Interviewer: A tryptophan sits on a target strand that pairs with the binder's own. The target is an SCP domain-containing protein from braconid wasps, and the binder is a 71-residue miniprotein.

Target: MTINVFLIFTVVLSTSAQKCYPSGCNGEQNTLCKYPSTDPSPNCGQVESTTLTQEEKDEILKAHNDRRAWVANGEVDGQPAGIIPPLQWDEELAELARRWALQCEIGHDKCRYVDRFSVGQNMMWRAEGSGYNQNLTDMTDGWFSEHVNFDGSGVGKFVWQDEPQIGHYTQLIWGATTYVGCGVLRYYKDNWYNTYFLCDYGPHGNVIGWPVYETT

Starting binder: IKLKDLIKRAKRKNLSLELMANEVKVPTDDGEEKYLENYVLRIFEYDKDGSVVKSTEFKLTEDDLKEIVED

Co-folded model of the target and the binder:
Amino acid sequence: MTINVFLIFTVVLSTSAQKCYPSGCNGEQNTLCKYPSTDPSPNCGQVESTTLTQEEKDEILKAHNDRRAWVANGEVDGQPAGIIPPLQWDEELAELARRWALQCEIGHDKCRYVDRFSVGQNMMWRAEGSGYNQNLTDMTDGWFSEHVNFDGSGVGKFVWQDEPQIGHYTQLIWGATTYVGCGVLRYYKDNWYNTYFLCDYGPHGNVIGWPVYETT
Amino acid sequence: IKLKDLIKRAKRKNLSLELMANEVKVPTDDGEEKYLENYVLRIFEYDKDGSVVKSTEFKLTEDDLKEIVED
């Protein structure tokens, strides 16, 4: 009995292969193929954690969905009420974001191709001298805060605007986006407490010429 | 003032740095995937109670990002 239970546990603990797409972006491998290791890059220095808890996933999702609902309900000044459904958490998107975060290279990964849809991304990197002083909701608010730059009369047709920037806000509340998955890495390097926060979105928002969301 | 000098100054003065990036998709007729990338850096200054007393924002290029990882 005990031997059979032990063998069952060891078999169940084997990891499944992560699906990857070796040539989805003009010959570039997607992030899952390009970075198959779940070990942080040496470039990260001293890493606190490489995974999100369920509580942290729930916080990120709630932060997104509360803000989406506020805009949908007409509760954000300058933004018309509309149809902005809640996002669902997506583990494939979360693993894409996590694998990129583990490289500790600031910027966007080159290829987030998956079969289901184009994948958008919001990224934040923070560096602090005294410790890790931000929660996930505060960092999500960093993206949402661009709502002050967005002229809501333009919601029906997204245009390029890079100064002042709007694209973090518009992706966060993009009506046609249905899934989100995020990675967070906190690491101490060069006397900085670094937080690298990425959220991947599917379908990709911020498509020039498309509506940000449908108004009611 | 050079971006590297601002970053070094920020470390010494108990400031915080916040870099944000997003991606914009450009539709094409031939199905080619085309993207534009946005980068912005914010520098926050705090009082001794931990409240932000000043923030400064810079639009960055990809080359500017490379300078952030040096030193």
């Amino acid at each position: 009995m005990t031997i059979n239970v032990f063998l069952i546990f060891t078999v169940v603990l084997s990891t499944s292969a992560q699906k990857c797409y070796p040539s989805g972006c003009n010959g570039e491998q997607n992030t899952l193929c390009k970075y198959p290791s779940t070990d942080p890059s040496p470039n990260c220095g001293q890493v606190e954690s490489t995974t999100l808890t369920q509580e942290e996933k729930d916080e990120i999702l709630k932060a997104h969905n509360d803000r989406r609902a506020w805009v949908a309900n007409g509760e954000v000044d300058g933004q018309p009420a509309g149809i902005i459904p809640p996002l669902q958490w997506d583990e494939e998107l979360a693993e894409l974001a996590r694998r990129w975060a583990l490289q500790c290279e600031i910027g966007h990964d080159k290829c987030r191709y998956v079969d289901r849809f184009s994948v958008g991304q919001n990224m934040m990197w923070r560096a602090e001298g005294s410790g890790y002083n931000q929660n996930l909701t505060d960092m999500t608010d960093g993206w949402f805060s661009e709502h002050v730059n967005f002229d809501g009369s333009g919601v029906g047709k997204f245009v390029w605007q890079d100064e002042p920037q709007i694209g973090h806000y518009t992706q966060l509340i993009w009506g046609a986006t249905t899934y989100v998955g995020c990675g967070v890495l906190r690491y101490y390097k060069d006397n900085w407490y670094n937080t690298y926060f990425l959220c991947d979105y599917g379908p990709h928002g911020n498509v020039i010429g498309w509506p940000v969301y449908e108004t009611t | 003032i050079k971006l590297k000098d601002l970053i070094k100054r920020a470390k010494r003065k108990n400031l915080s740095l916040e870099l944000m990036a997003n991606e914009v998709k450009v539709p094409t007729d031939d199905g080619e995937e085309k993207y534009l990338e946005n980068y912005v850096l914010r520098i926050f200054e705090y009082d001794k109670d931990g409240s932000v007393v000043k923030s400064t924002e810079f639009k960055l290029t990809e080359d500017d990002l490379k300078e952030i990882v040096e030193d």

Designer: That is Trp125, and binder Leu17 and Leu19 rest against it. Every residue we mention above 100 is the target's; the rest are the binder's. All structures and binding outcomes here are computed, not measured.

Interviewer: Take serine in place of Ala21, which contacts His108, Met123 and His168. With it come glutamate in place of Lys13, alanine in place of Val26 and asparagine in place of Val69, positions that hardly meet the target.

Designer: Predicted affinity rises sharply, making this mutant the current lead. Ser21 hydrogen-bonds to His108, while Asn69 reaches Glu105 and bonds to the Ile106 backbone. These polar anchors probably help, though neither is tested alone.

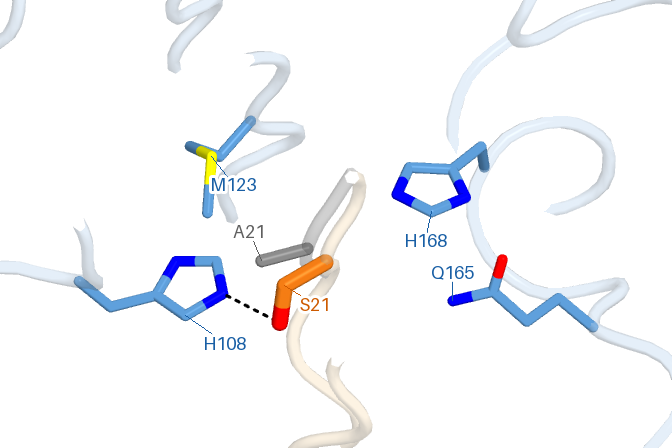
Serine in place of Ala21 near His108, Met123 and His168, with the old side chain gray, the new orange and the target blue. The close-ups each come from a single predicted structure, whose polar contacts are dashed; the text follows the consensus of the predictions, so the two can differ.

Interviewer: What about phenylalanine in place of Met20, which lies against Met124 and His168, and aspartate in place of Glu23, which pairs with Arg112? Add glutamate in place of Val40, touching Gln165, and phenylalanine in place of Leu41, grazing Trp125.

Designer: That is predicted to bind much worse. Asp23 keeps the salt bridge, but position 20 loses its backbone bond to Gln165, and Glu40 approaches Glu163. Bulk and repulsion may both contribute.

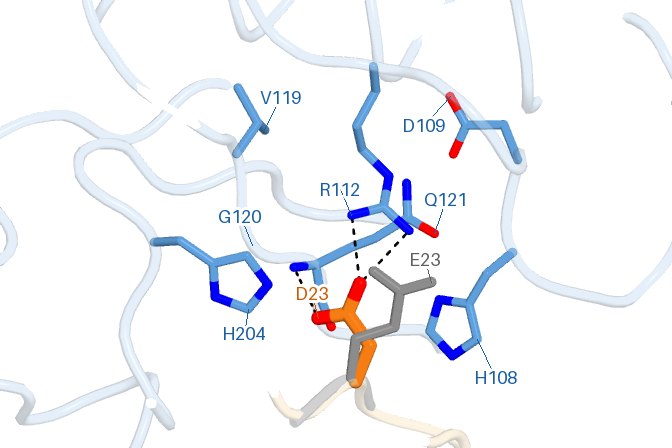
Aspartate in place of Glu23, with His108, Arg112 and Gln121.

Interviewer: And tyrosine in place of Met20, arginine in place of Leu41, phenylalanine in place of peripheral Leu15, and histidine in place of Val24, which nestles against Phe158 and Trp160?

Designer: It comes out far behind in the prediction. Tyr20 also loses the Gln165 bond, and His24 leaves Phe158. Flexible methionine may fit better than a ring.

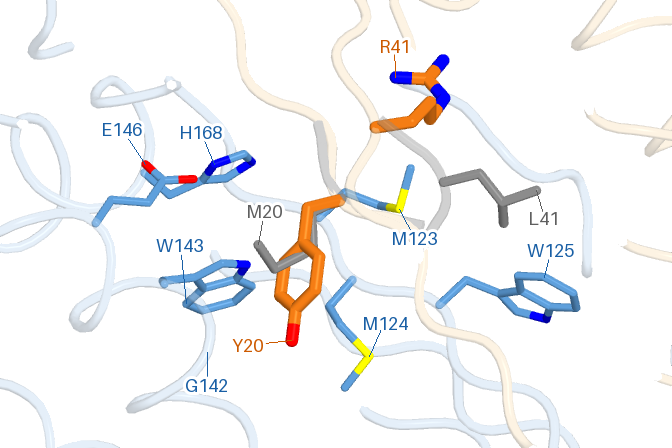
Tyrosine in place of Met20 and arginine in place of Leu41, with Met124, Trp125, Trp143 and His168.

Interviewer: Consider glutamine in place of Glu18, Arg126's salt-bridge partner, and proline in place of Leu19, which covers Met123 and Trp125. There is also methionine in place of both Glu37, against His108, and Phe44, skimming Arg126.

Designer: The set is computed to be strongly unfavorable. Gln18 still hydrogen-bonds to Arg126, but Pro19 loses Met123. Lacking a backbone NH, proline probably strains the strand pairing.

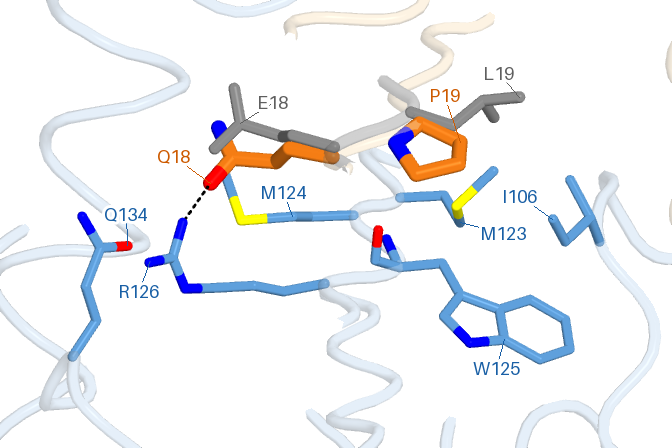
Glutamine in place of Glu18 and proline in place of Leu19, with Met123, Trp125 and Arg126.

Interviewer: Suppose we put phenylalanine in place of Glu23, isoleucine in place of Val24, aspartate in place of outlying Glu33, and histidine in place of Lys11, which touches Asp190 and Trp192.

Designer: Those are predicted to be tolerated, with no real gain, so the current lead stays. Ile24 keeps valine's partners and His11 still meets Trp192. Phe23 lies against His108, Arg112 and His204, perhaps offsetting the lost salt bridge.

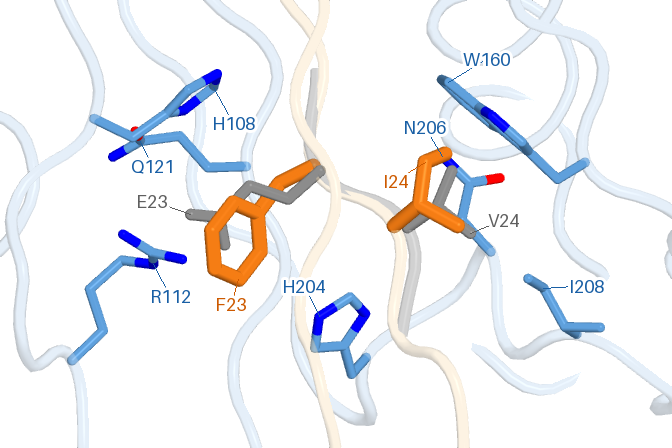
Phenylalanine in place of Glu23 and isoleucine in place of Val24, with Arg112, Trp160 and His204.

Interviewer: How about isoleucine in place of Lys25, which bonds to Ser118 and touches His204 and Val207? Include serine in place of both Glu37, against His108, and Asn38, bonded to Asp162 and Gln165, plus leucine in place of Ile68, on Ile106 and Trp125.

Designer: This is predicted to bind better and becomes the current lead. Ile25 gives up Ser118 but keeps its other contacts; a branched, nonpolar side chain plausibly suits a strand beside Val207. Ser38 still bonds to Asp162, Leu68 keeps its partners, and Tyr39 gains a bond to the His108 backbone. The credit cannot be divided.

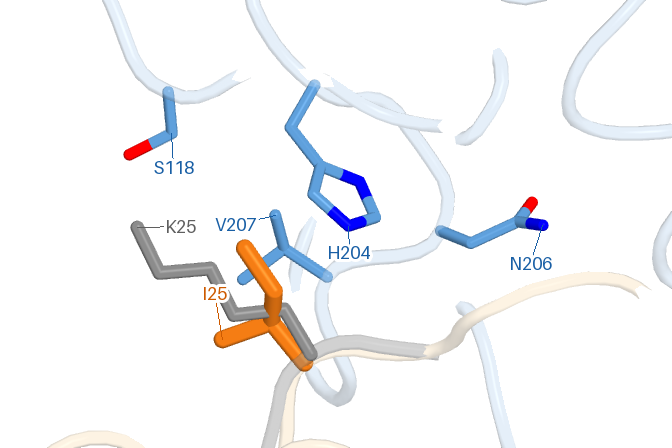
Isoleucine in place of Lys25, with Ser118, His204 and Val207.

Interviewer: Now aspartate in place of Tyr39, which also covers Gly107 and Met123, and tyrosine in place of Phe44. Around Ile106, add arginine in place of Leu68 and methionine in place of Asn69.

Designer: Predicted affinity falls steeply. Asp39 abandons the tyrosine's contacts, Arg68 leaves Ile106, and Met69 cannot make asparagine's hydrogen bond. The hold on that target loop seems to loosen.

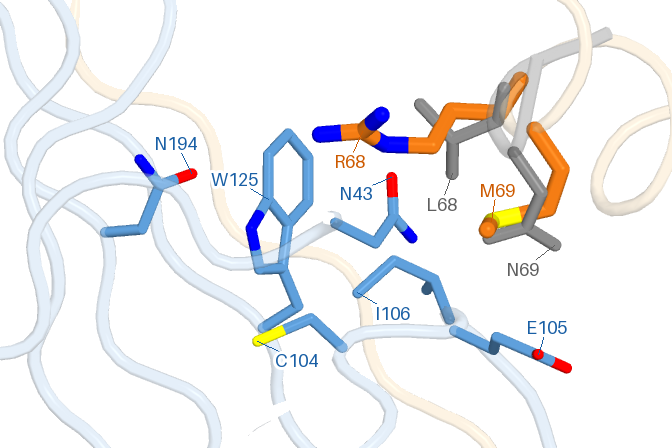
Arginine in place of Leu68 and methionine in place of Asn69, with Glu105, Ile106 and Trp125.

Interviewer: What follows from lysine in place of Glu18, facing Arg126, methionine in place of Leu15, isoleucine in place of Val24, and glutamate in place of Ser37, which brushes His108?

Designer: The mutant comes out behind in the prediction. Lys18 puts like charges together, Glu37 returns to His108, and Glu23 loses its backbone pairing with Gln121. Which change matters is unclear.

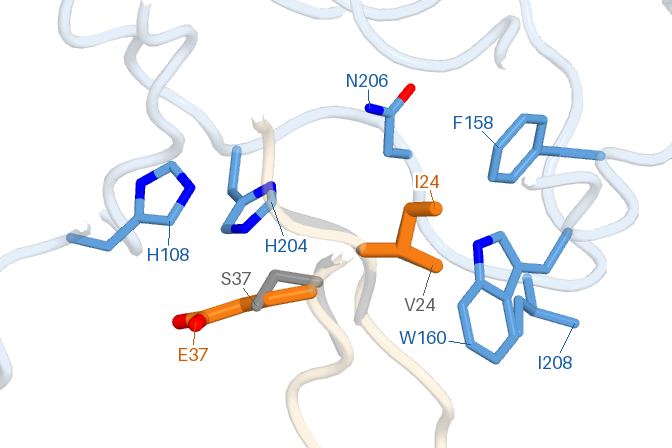
Isoleucine in place of Val24 and glutamate in place of Ser37, with His108, Phe158 and Trp160.

Interviewer: Take glutamate in place of both Ser21, bonded to His108, and Leu41, near Trp125. Add aspartate in place of Glu18 and leucine in place of Asp71, which pairs with Lys189.

Designer: Together they are predicted to be very damaging. Asp18 retains Arg126 and both glutamates find hydrogen bonds, but the Lys189 bridge goes and Leu17 slips off Trp125. Glu21 may be too large for its spot.

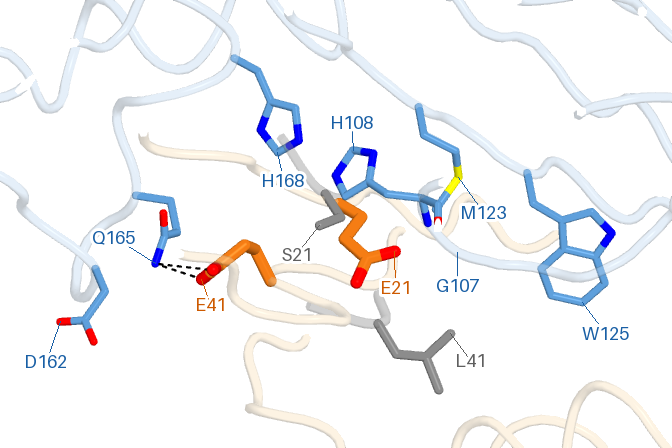
Glutamate in place of Ser21 and Leu41, with His108, Met123 and Gln165.

Interviewer: And glutamine in place of Leu19, glutamate in place of Leu68 and methionine in place of Asn69, all along the Ile106, Met123 and Trp125 patch, with valine in place of Ala26, near Ile208?

Designer: Predicted binding is far worse. Gln19 loses Met123, Glu68 scarcely reaches Trp125, and Met69 disengages. Polar side chains probably suit this greasy patch poorly.

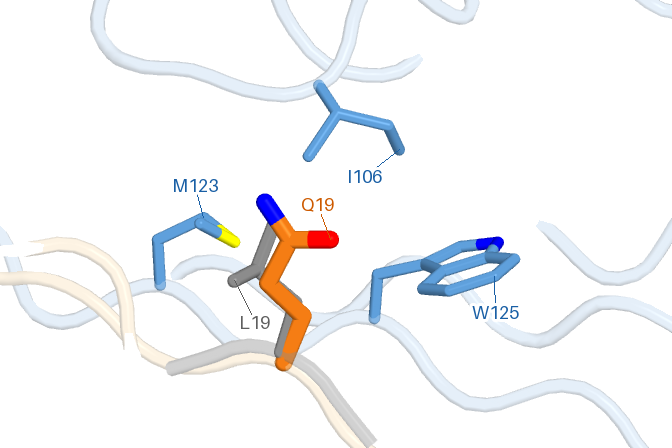
Glutamine in place of Leu19, with Ile106, Met123 and Trp125.

Interviewer: What of phenylalanine in place of Ala10, against Trp192, and isoleucine in place of Val24? At the margins we have glutamine in place of Asn14 and lysine in place of Arg42.

Designer: That is computed to be unfavorable. Ile24 keeps its contacts, but Phe10 and Lys11 both leave Trp192, suggesting the large ring shifts the binder's first helix.

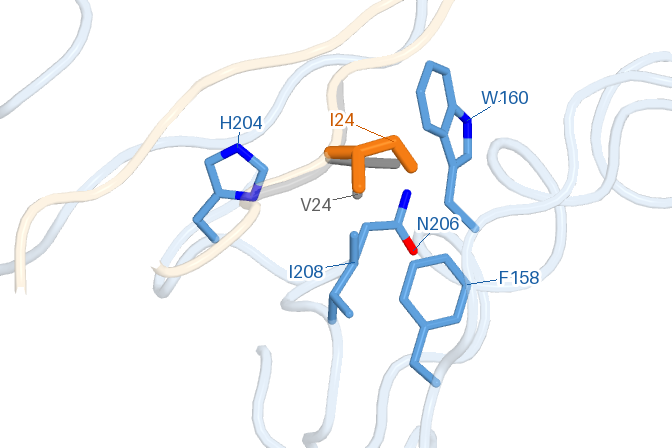
Isoleucine in place of Val24, with Phe158, Trp160 and Ile208.

Interviewer: Consider histidine in place of Asn22, which touches Gly167 and His168, and tyrosine in place of Val24, against Phe158. Add glutamine in place of Glu18 and phenylalanine in place of Leu19, on the paired strand.

Designer: Predicted affinity falls. His22 holds its contacts and Phe19 adds Ile106, but Tyr24 loses Phe158 and Leu36 leaves Trp160. Tyrosine may crowd that pocket.

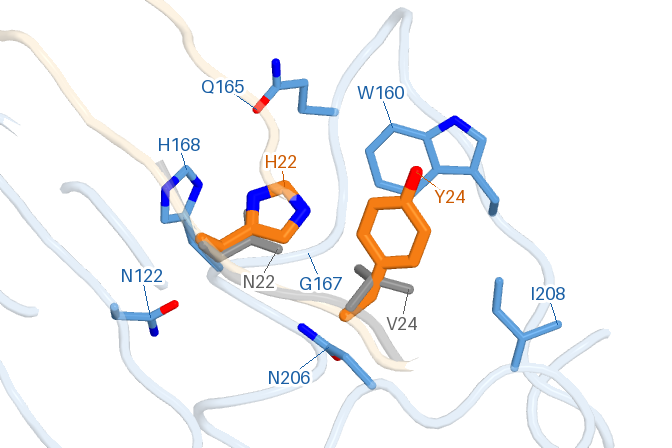
Histidine in place of Asn22 and tyrosine in place of Val24, with Trp160, Gly167 and His168.

Interviewer: How do charged positions respond? Put lysine in place of Glu18, arginine in place of Lys59, which pairs with Asp162, and glutamate in place of both Lys11, on Trp192, and Asp71, at Lys189.

Designer: The prediction is about level, and the current lead stands. The Arg126 and Lys189 bridges disappear, while Arg59 pairs with Asp162 and Glu163, possibly compensating. Glu18's bridge therefore looks dispensable.

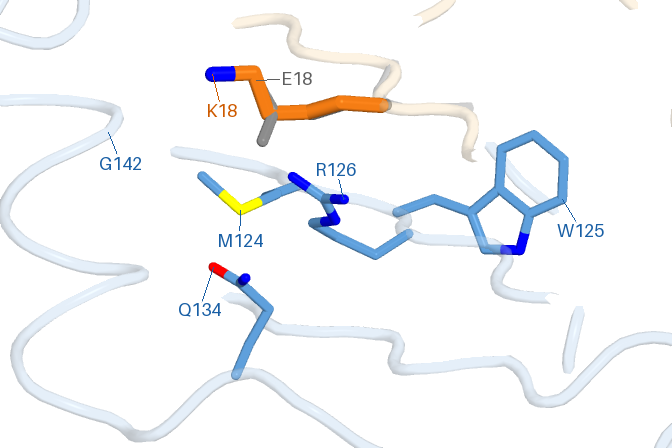
Lysine in place of Glu18, with Met124 and Arg126.

Interviewer: Then alanine in place of Ser16, skirting Ala127, serine in place of Leu19, over Met123, lysine in place of Asn22, at His168, and tyrosine in place of Val24?

Designer: It comes out far behind in the prediction, although Lys22 pairs with Asp162 and Tyr24 keeps Phe158 here. Ser19 loses Met123, and Glu23 its pairing with Gln121. Weaker strand packing is a likely cost.

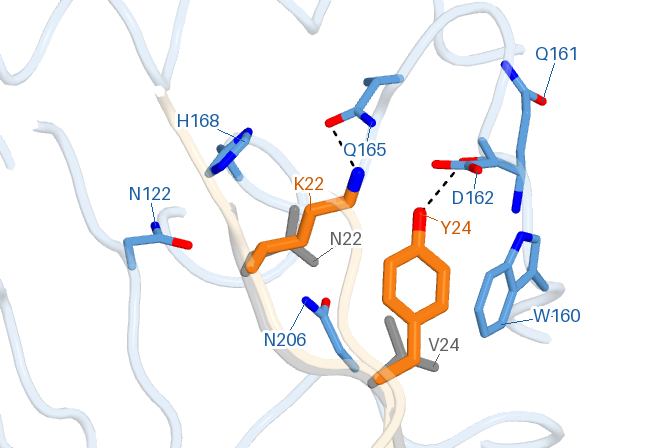
Lysine in place of Asn22 and tyrosine in place of Val24, with Trp160, Asp162 and His168.

Interviewer: What about glutamine in place of Tyr39 and aspartate in place of Glu23, both touching His108, with isoleucine in place of Lys11, on Trp192, and tyrosine in place of Arg42, near Gln165?

Designer: This is predicted to bind worse. Ile11 gains contacts and Tyr42 bonds to Gln165, but Gln39 disengages and Leu17 leaves both its tryptophans. Losing the ring over His108 and Met123 probably contributes.

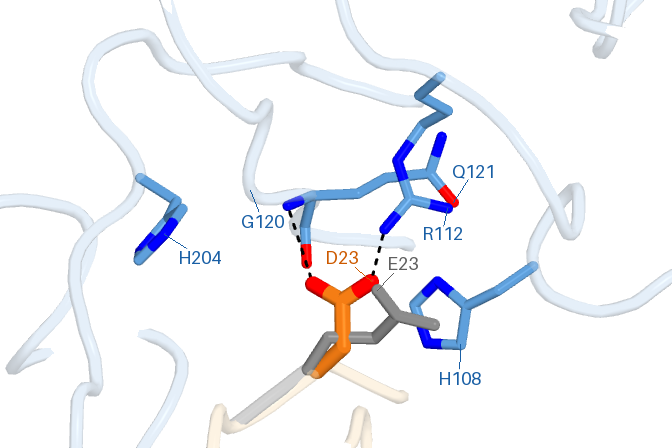
Aspartate in place of Glu23, with His108, Arg112 and Gln121.

Interviewer: Take arginine in place of Asn69, against Glu105 and Ile106, and glutamate in place of both Lys11, on Trp192, and Lys66, which touches nothing. Add tyrosine in place of Leu15.

Designer: The combination is predicted to be highly damaging. Arg69 keeps the Ile106 backbone bond without asparagine's close fit, and Leu68 leaves Trp125. A long side chain may displace this helix.

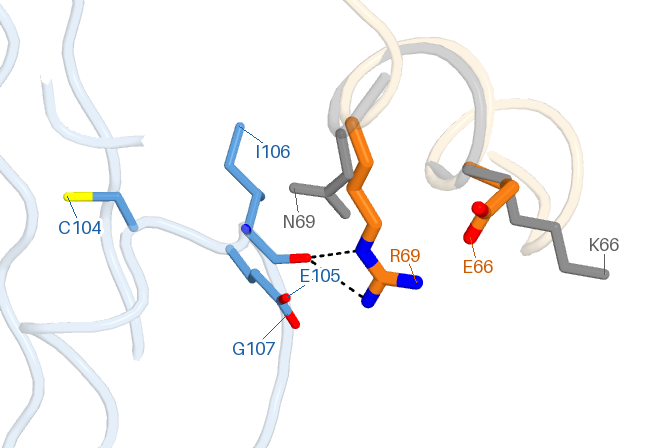
Arginine in place of Asn69 and glutamate in place of Lys66, with Glu105 and Ile106.

Interviewer: Which design is best overall?

Designer: The current lead, predicted to bind far better than the start. It carries Glu13, Ser21, Ile25, Ala26, Ser37, Ser38, Leu68 and Asn69.

Final binder: IKLKDLIKRAKRENLSLELMSNEVIAPTDDGEEKYLSSYVLRIFEYDKDGSVVKSTEFKLTEDDLKELNED

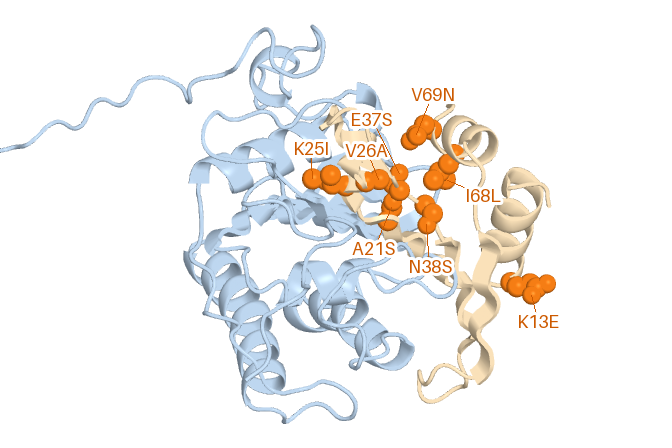
The final complex, target pale blue and binder pale orange, with side chains that differ from the start as orange spheres.

Interviewer: So what does this target want?

Designer: The predictions favor backbone pairing with target Gln121 to Ala127 and with Asn206 and Ile208. They favor leucines at binder 17, 19 and 68 around Trp125, methionine at 20, serine at 21 and tyrosine at 39 by His108, valine or isoleucine at 24, isoleucine at 25, and asparagine at 69.

They disfavor proline or polar residues at 19, rings at 10, 20 and 24, charge at 68, and long side chains at 69, while the charges at 11, 18 and 23 look negotiable. Since mutations always came in groups, each preference is an inference.